# A nanobody against a bacterial YdeI/OmpD-associated family protein

We start with a nanobody that sits against its target, a bacterial YdeI/OmpD-associated family protein, mainly through its CDR2 and CDR3 loops. Every structure and every change in binding we discuss is predicted, and none is measured.

The starting nanobody: EVQLVESGGGLVQAGGSLRLFCAASGFTVDDYSIAWLRQAPGKRREWVATIFDDDFIMYADSVKDRFTISRDNAKNTVSLQMNSLKPEDTAIYFCARGDPGGMGLGPSDYKYWGQGTQVTVSS

The target: MTTSAPSSENLKRALQPMPADIGRLLKERHLERAYEMRPAYQRNDYLGWIARAKRADTRQKRIDQMLDELARGDAYMKMEYNGPRE

Predicted complex (target, then binder):
Amino acid sequence: MTTSAPSSENLKRALQPMPADIGRLLKERHLERAYEMRPAYQRNDYLGWIARAKRADTRQKRIDQMLDELARGDAYMKMEYNGPRE
Amino acid sequence: EVQLVESGGGLVQAGGSLRLFCAASGFTVDDYSIAWLRQAPGKRREWVATIFDDDFIMYADSVKDRFTISRDNAKNTVSLQMNSLKPEDTAIYFCARGDPGGMGLGPSDYKYWGQGTQVTVSS
């Protein structure tokens, strides 16, 4: 059963585009649904946070953190997350 | 040696304002994420705001639009402007330093902490 991603119309800041490498990693790790079930602010903040990294190694660490948290389902930026997961 | 020292706390009436300062030594504030967290009596330490080393800023929902975090690289300080204060903002406020590249928002992500500064908001 497929559920719709939460709408982005409640965001107060600019939408962050999905970079091609992050999109590929979400597919490769089977995390697309986990990502889409996150609240819109979390999705946008993850992408903004990753995009602002000054160094490539920092960018990769931020990507890895997001992917790990999506896979576990219980965290958002190292804070507890108890909302919808899949 | 890495040190963080908070100042600017005090007693203020509801609706008032305070500005907290976090003075850093042993590192440059623009190279790390710096966060404010707070602990009210009987509660767990709660995240308030973070300014990342790339100047991305995040706030907890409970303080959004009332609090402003900023960095002064010349003075090597981070500040927290707190407006429209409420009694539920009463807490010890800590500044903390995160690591580059491994950054989260929760208390377990920070190795270095200041001693805290008390903010008391009376009704």
């Amino acid at each position: 059963m497929t559920t719709s991603a939460p709408s982005s119309e409640n965001l107060k800041r600019a939408l962050q585009p999905m970079p091609a490498d992050i999109g590929r990693l979400l597919k490769e790790r089977h995390l697309e649904r986990a990502y889409e079930m996150r609240p819109a602010y979390q999705r946008n903040d993850y992408l903004g946070w990753i995009a602002r990294a000054k160094r490539a190694d920092t960018r990769q660490k931020r990507i890895d953190q997001m992917l790990d948290e999506l896979a576990r389902g219980d965290a958002y930026m190292k804070m507890e997350y108890n909302g919808p997961r899949e | 040696e890495v040190q963080l020292v908070e100042s600017g706390g005090g007693l203020v009436q509801a609706g008032g304002s305070l500005r907290l300062f976090c003075a850093a030594s042993g590192f440059t504030v623009d190279d790390y994420s710096i966060a404010w967290l707070r602990q009210a009596p009987g509660k767990r330490r709660e995240w308030v705001a973070t300014i990342f080393d790339d100047d991305f800023i995040m706030y907890a929902d409970s303080v959004k639009d009332r609090f402003t975090i900023s960095r002064d690289n010349a003075k090597n300080t981070v500040s927290l402007q707190m407006n429209s204060l409420k009694p539920e903002d009463t807490a010890i406020y800590f500044c903390a330093r995160g690591d580059p590249g491994g950054m989260g928002l929760g208390p377990s992500d920070y190795k270095y902490w200041g001693q805290g500064t008390q903010v008391t908001v009376s009704s």

Numbering runs sequentially along each chain, with no antibody scheme. In CDR2, F52 and F56 lie against the target's W49, while D53 and D54 form salt bridges with its R62. In CDR3, M103 also rests on that arginine, L105 makes a backbone hydrogen bond with target M77, and D109 pairs with target K78. Each design mutates the current lead, the best nanobody so far.

1. M103S outperforms the starting design in silico and becomes the current lead. Where methionine leaned on target R62, serine sits against W49 and hydrogen-bonds to Q65 and K78. A small polar side chain seems to suit this spot, though contacts elsewhere also change.

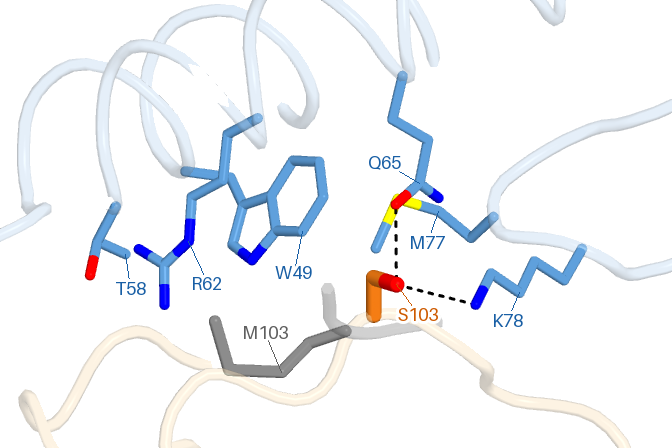
M103S, with the old side chain in gray and the new in orange, among target residues in blue, including W49, Q65 and K78. In every panel, a dashed line is a polar contact in that particular model; some don't hold up in repeat predictions, and the text doesn't count them.

2. D55G+F56Y outperforms the current lead by a wide margin, and both mutations carry forward. Tyrosine keeps the ring's packing along the target helix at D45, G48, W49 and R52, and adds a hydrogen bond to D45. Position 55 only grazes target R52 before and after. The new bond may help, as may glycine's backbone freedom, but we cannot separate them here.

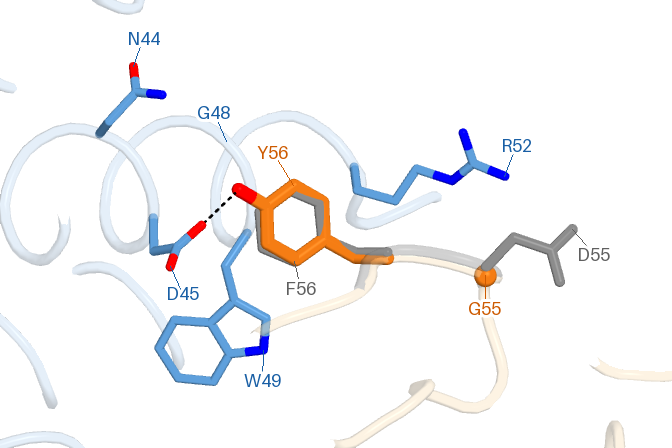
D55G+F56Y beside target D45, G48, W49 and R52.

3. D54S+G106Q underperforms badly. In the lead, D54 makes a salt bridge with target R62, while G106 skims M77 and M79. The variant cannot be placed reliably, so lost charge pairing and a crowded CDR3 are only possible explanations.

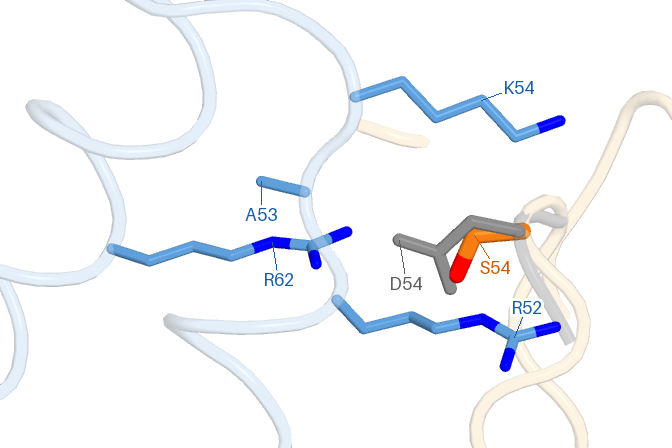
D54S, laid onto the earlier design's pose, near target R52, K54 and R62.

4. S33T+Y56F+S103G comes out about level, and the lead stays. Position 33 has no lasting target contact either way. The side-chain hydrogen bonds to target D45, Q65 and K78 disappear, while most ring packing and the backbone bond from 103 to Q65 survive. Neither lost hydroxyl looks essential, at least in this combination.

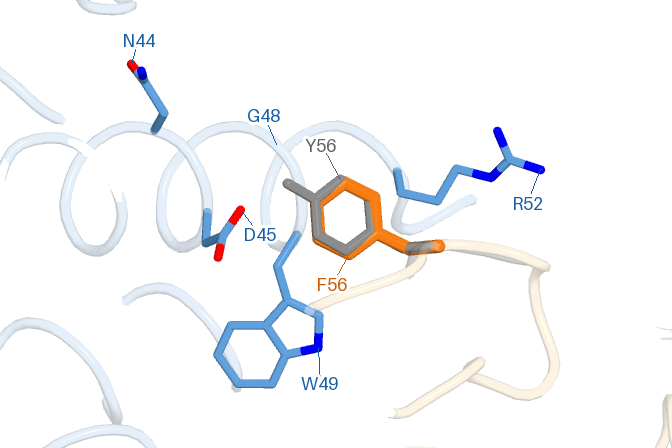
Y56F beside target D45, G48, W49 and R52.

5. With G104Y+L105V, the design strongly underperforms. Tyrosine now leans on target K78, and valine keeps leucine's backbone bond to M77 and its packing with M77 and M79. Those contacts don't explain the loss, but the whole pose shifts, suggesting that the loop accommodates this pair poorly.

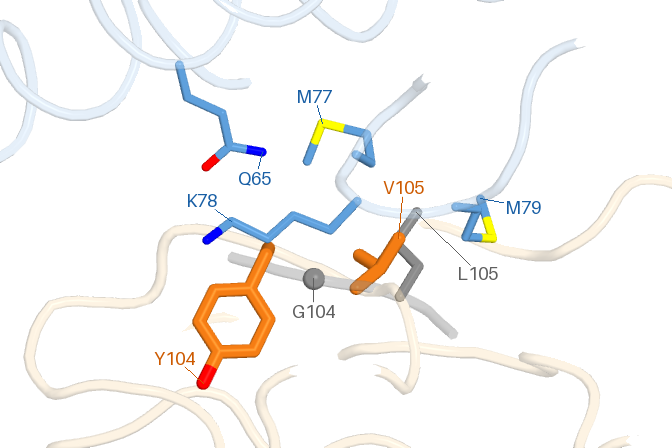
G104Y+L105V near target M77, K78 and M79.

6. G55Q+Y56H underperforms by a large margin. There is no trustworthy pose to inspect. Histidine's smaller, more polar ring may cover the target helix less well than tyrosine, or the loop may miss its flexible glycine.

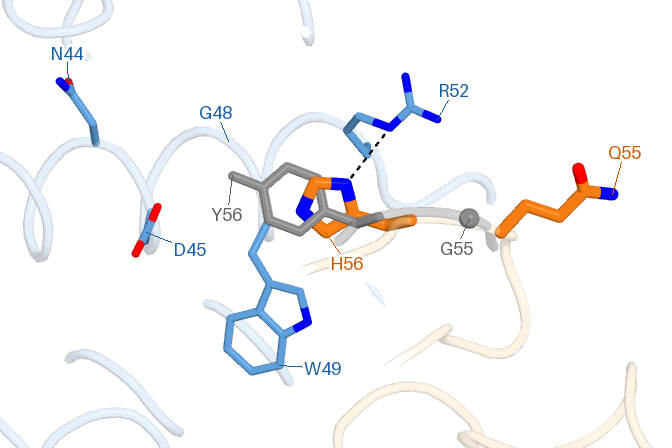
G55Q+Y56H with target D45, W49 and R52.

7. Next is D54T+Y56W, which heavily underperforms in silico. Again the placement is uncertain, so we reason from the lead: threonine removes the charge facing target R62, and tryptophan may be too bulky for tyrosine's seat over G48.

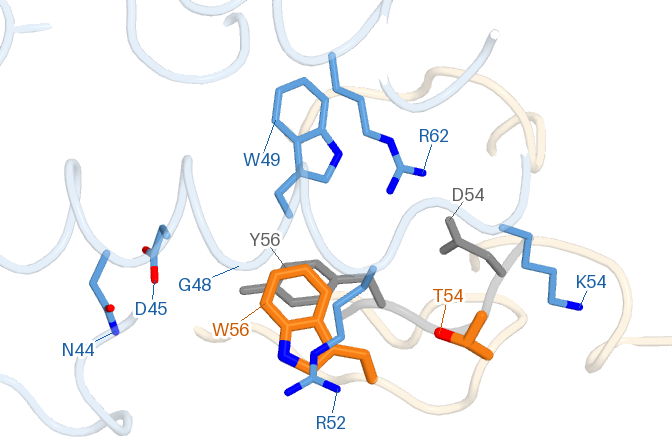
D54T+Y56W with target D45, G48, W49, R52 and R62.

8. Y56F+S103Q underperforms the current lead. Phenylalanine gives up the bond to target D45. Glutamine keeps the bonds to target Q65 and reaches the K61 backbone, but loses K78. Since design 4 tolerates Y56F, glutamine is the likelier cause, perhaps because of its length.

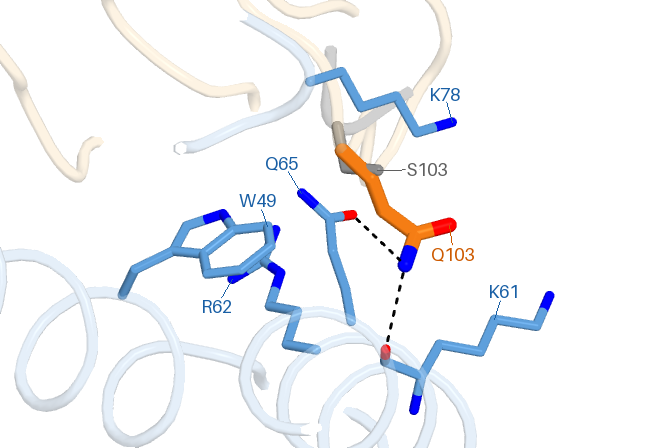
S103Q among target W49, K61, Q65 and K78.

9. D54N+S103F underperforms sharply. Asparagine still hydrogen-bonds to target R52 but cannot form the salt bridge with R62. Phenylalanine spreads over target W49, K61 and R62 at the expense of serine's side-chain bonds. The added packing apparently fails to repay the polar losses.

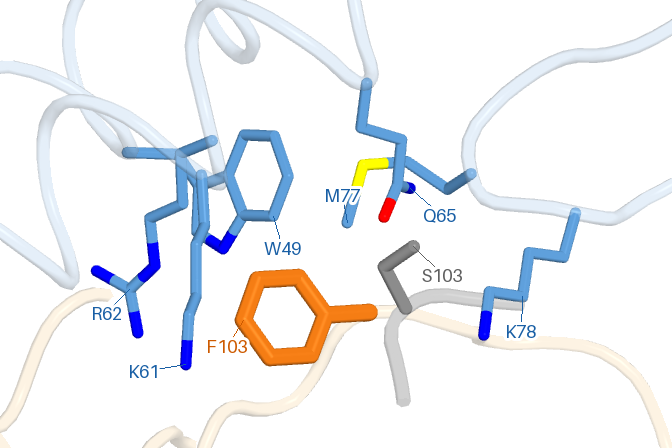
S103F among target W49, K61, R62 and Q65.

10. D30S+I34M+D109E outperforms in silico, and all three mutations enter the current lead. Neither CDR1 position holds a steady contact with the target. Aspartate 109 by now only brushes target K78, whereas the longer glutamate packs against it. That reach is a plausible reason, although indirect effects from CDR1 remain possible.

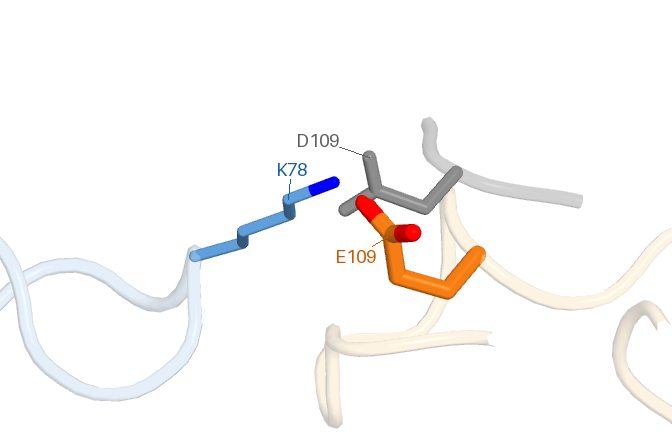
D109E beside target K78.

11. For D54Q+S103W, the design underperforms by a long way. Glutamine retains the contacts with target R52 but drops the R62 salt bridge. Tryptophan covers target W49, T58, K61 and R62, without serine's side-chain bonds to Q65 and K78. As in design 9, lost charge and added bulk arrive together, so either could be responsible.

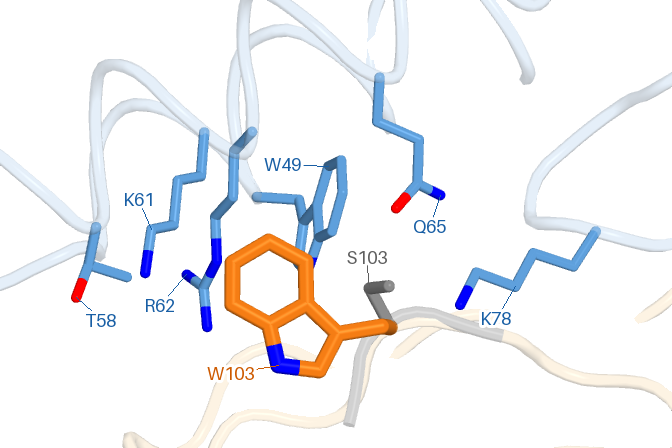
S103W among target W49, T58, K61 and R62.

12. D54Q+I57D+E109K greatly underperforms the lead. The binder's D57 gains a salt bridge with target R13, but the one from position 54 to R62 is gone. Lysine 109 still lies against target K78, now putting two positive charges together. These costs seem to outweigh the new pairing.

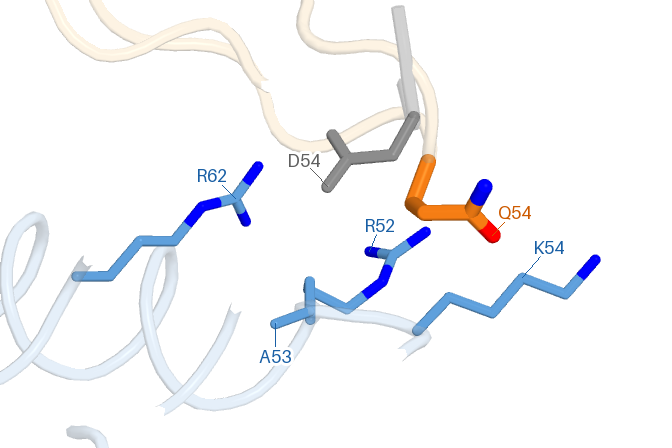
D54Q near target R52, K54 and R62.

13. F52V+G104V+E109N underperforms. Valine 52 hardly reaches target W49, where phenylalanine packed. Valine 104 gains contact with target K78 as asparagine 109 withdraws, and the binder's S103 loses its side-chain bonds to Q65 and K78. We cannot assign the loss to one mutation.

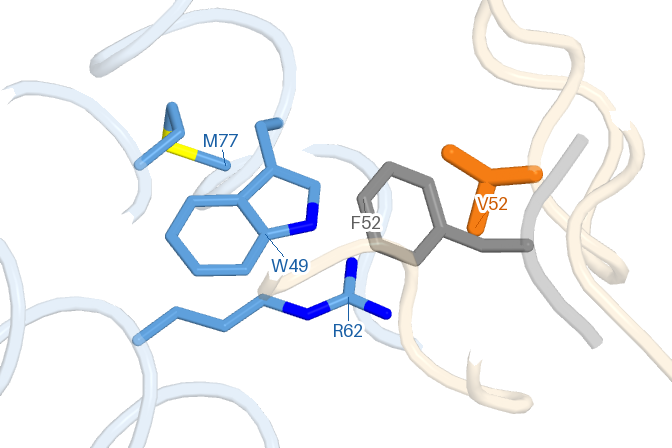
F52V near target W49, R62 and M77.

14. Y56V+S103Q+G104D underperforms severely in silico. No dependable pose emerges. Valine removes the ring that covers the target helix, a likely cost, while the two larger residues in CDR3 may add strain.

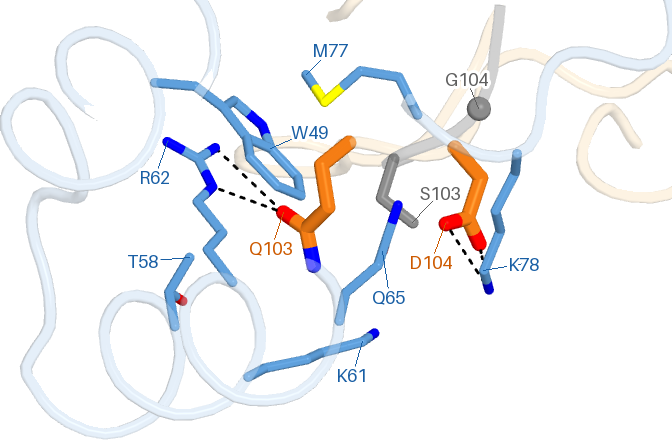
S103Q+G104D with target W49, Q65, M77 and K78.

15. With F52W+D54L+G55D, the design underperforms. Tryptophan keeps target W49 and adds M77, and position 55 remains peripheral. Leucine cannot pair with target R62, but the binder's D53 takes over that salt bridge. This may be why the loss is milder than in the other designs that replace D54.

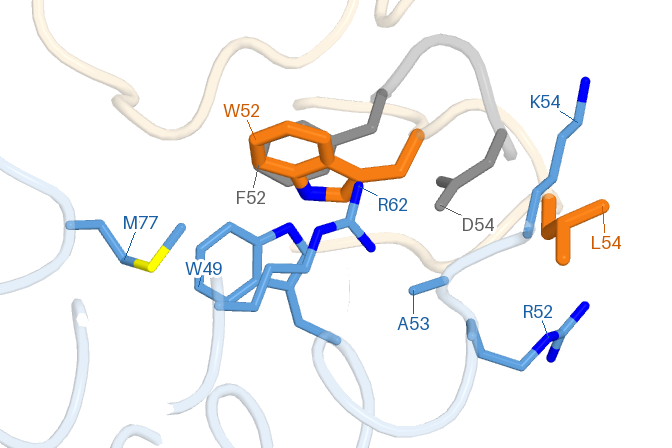
F52W+D54L near target W49, R52, R62 and M77.

16. F52I alone roughly ties with the current lead and is not kept. Packing against target W49 thins, and the binder's S103 loses a bond to Q65. Meanwhile binder D54 gains a salt bridge with target R52, and binder G101 a backbone bond to W49, which may compensate.

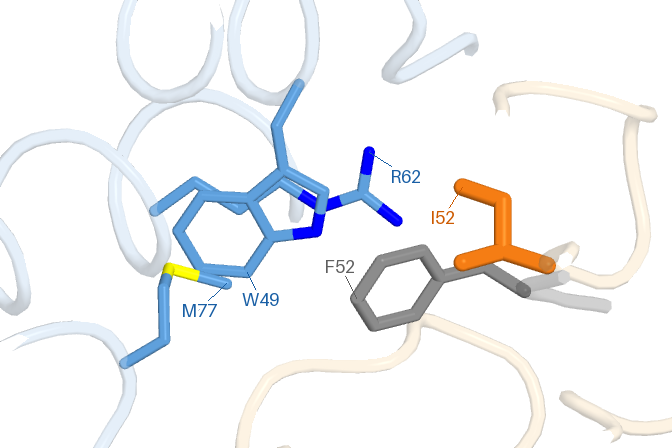
F52I near target W49, R62 and M77.

17. M58I underperforms in silico. Methionine touches target D45, W49 and M77, whereas isoleucine keeps only D45. This single mutation suggests that a long, flexible side chain spans the target's helix and neighbouring loop better than a shorter, branched one.

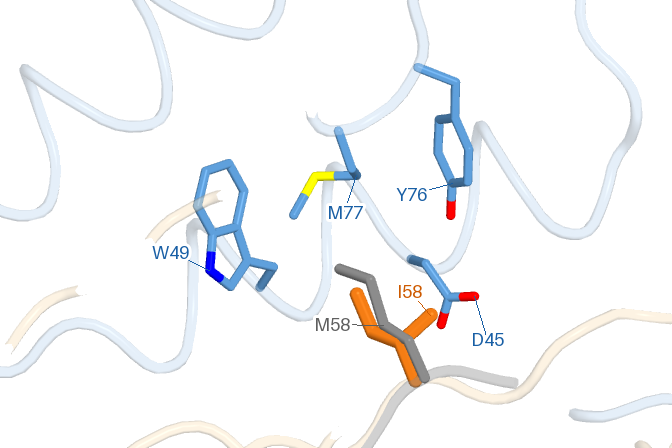
M58I among target D45, W49, Y76 and M77.

The best overall is design 10, which carries D30S+I34M+D55G+F56Y+M103S+D109E. It far outperforms the starting nanobody in silico, and its interface is predicted with confidence.

Its sequence: EVQLVESGGGLVQAGGSLRLFCAASGFTVSDYSMAWLRQAPGKRREWVATIFDDGYIMYADSVKDRFTISRDNAKNTVSLQMNSLKPEDTAIYFCARGDPGGSGLGPSEYKYWGQGTQVTVSS

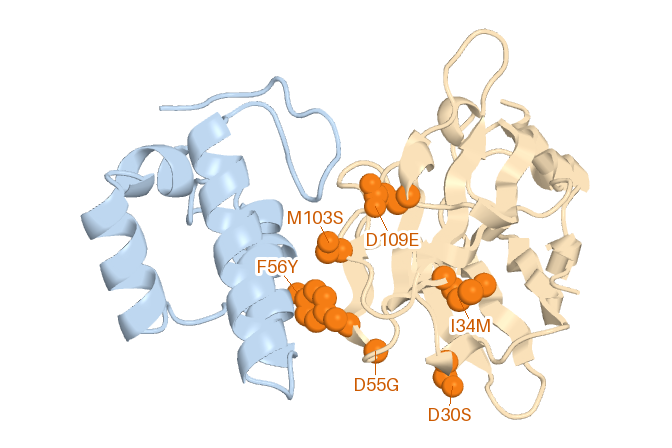
The whole final complex, with the target in pale blue, the binder in pale orange and side chains that differ from the start as orange spheres.

So what does this target want? In CDR2, the predictions favor an acid at 54 facing target R62, tyrosine or perhaps phenylalanine at 56 along the helix, and methionine at 58 reaching both W49 and M77. Glycine at 55 accompanies the largest gain, and position 52 accepts isoleucine as well as phenylalanine.

In CDR3, they favor a small residue at 103, with serine bonding to target Q65 and K78. They also favor keeping G104 and L105, whose backbone pairs with target M77, and the best design places glutamate at 109 against K78.

They disfavor shortening M58 to isoleucine. With less certainty, because these mutations come in combinations, they also disfavor neutralizing D54, enlarging 103 or 104, giving up the six-membered ring at 56, and putting a positive charge at 109. On this surface, extra contacts alone do not ensure better predicted binding.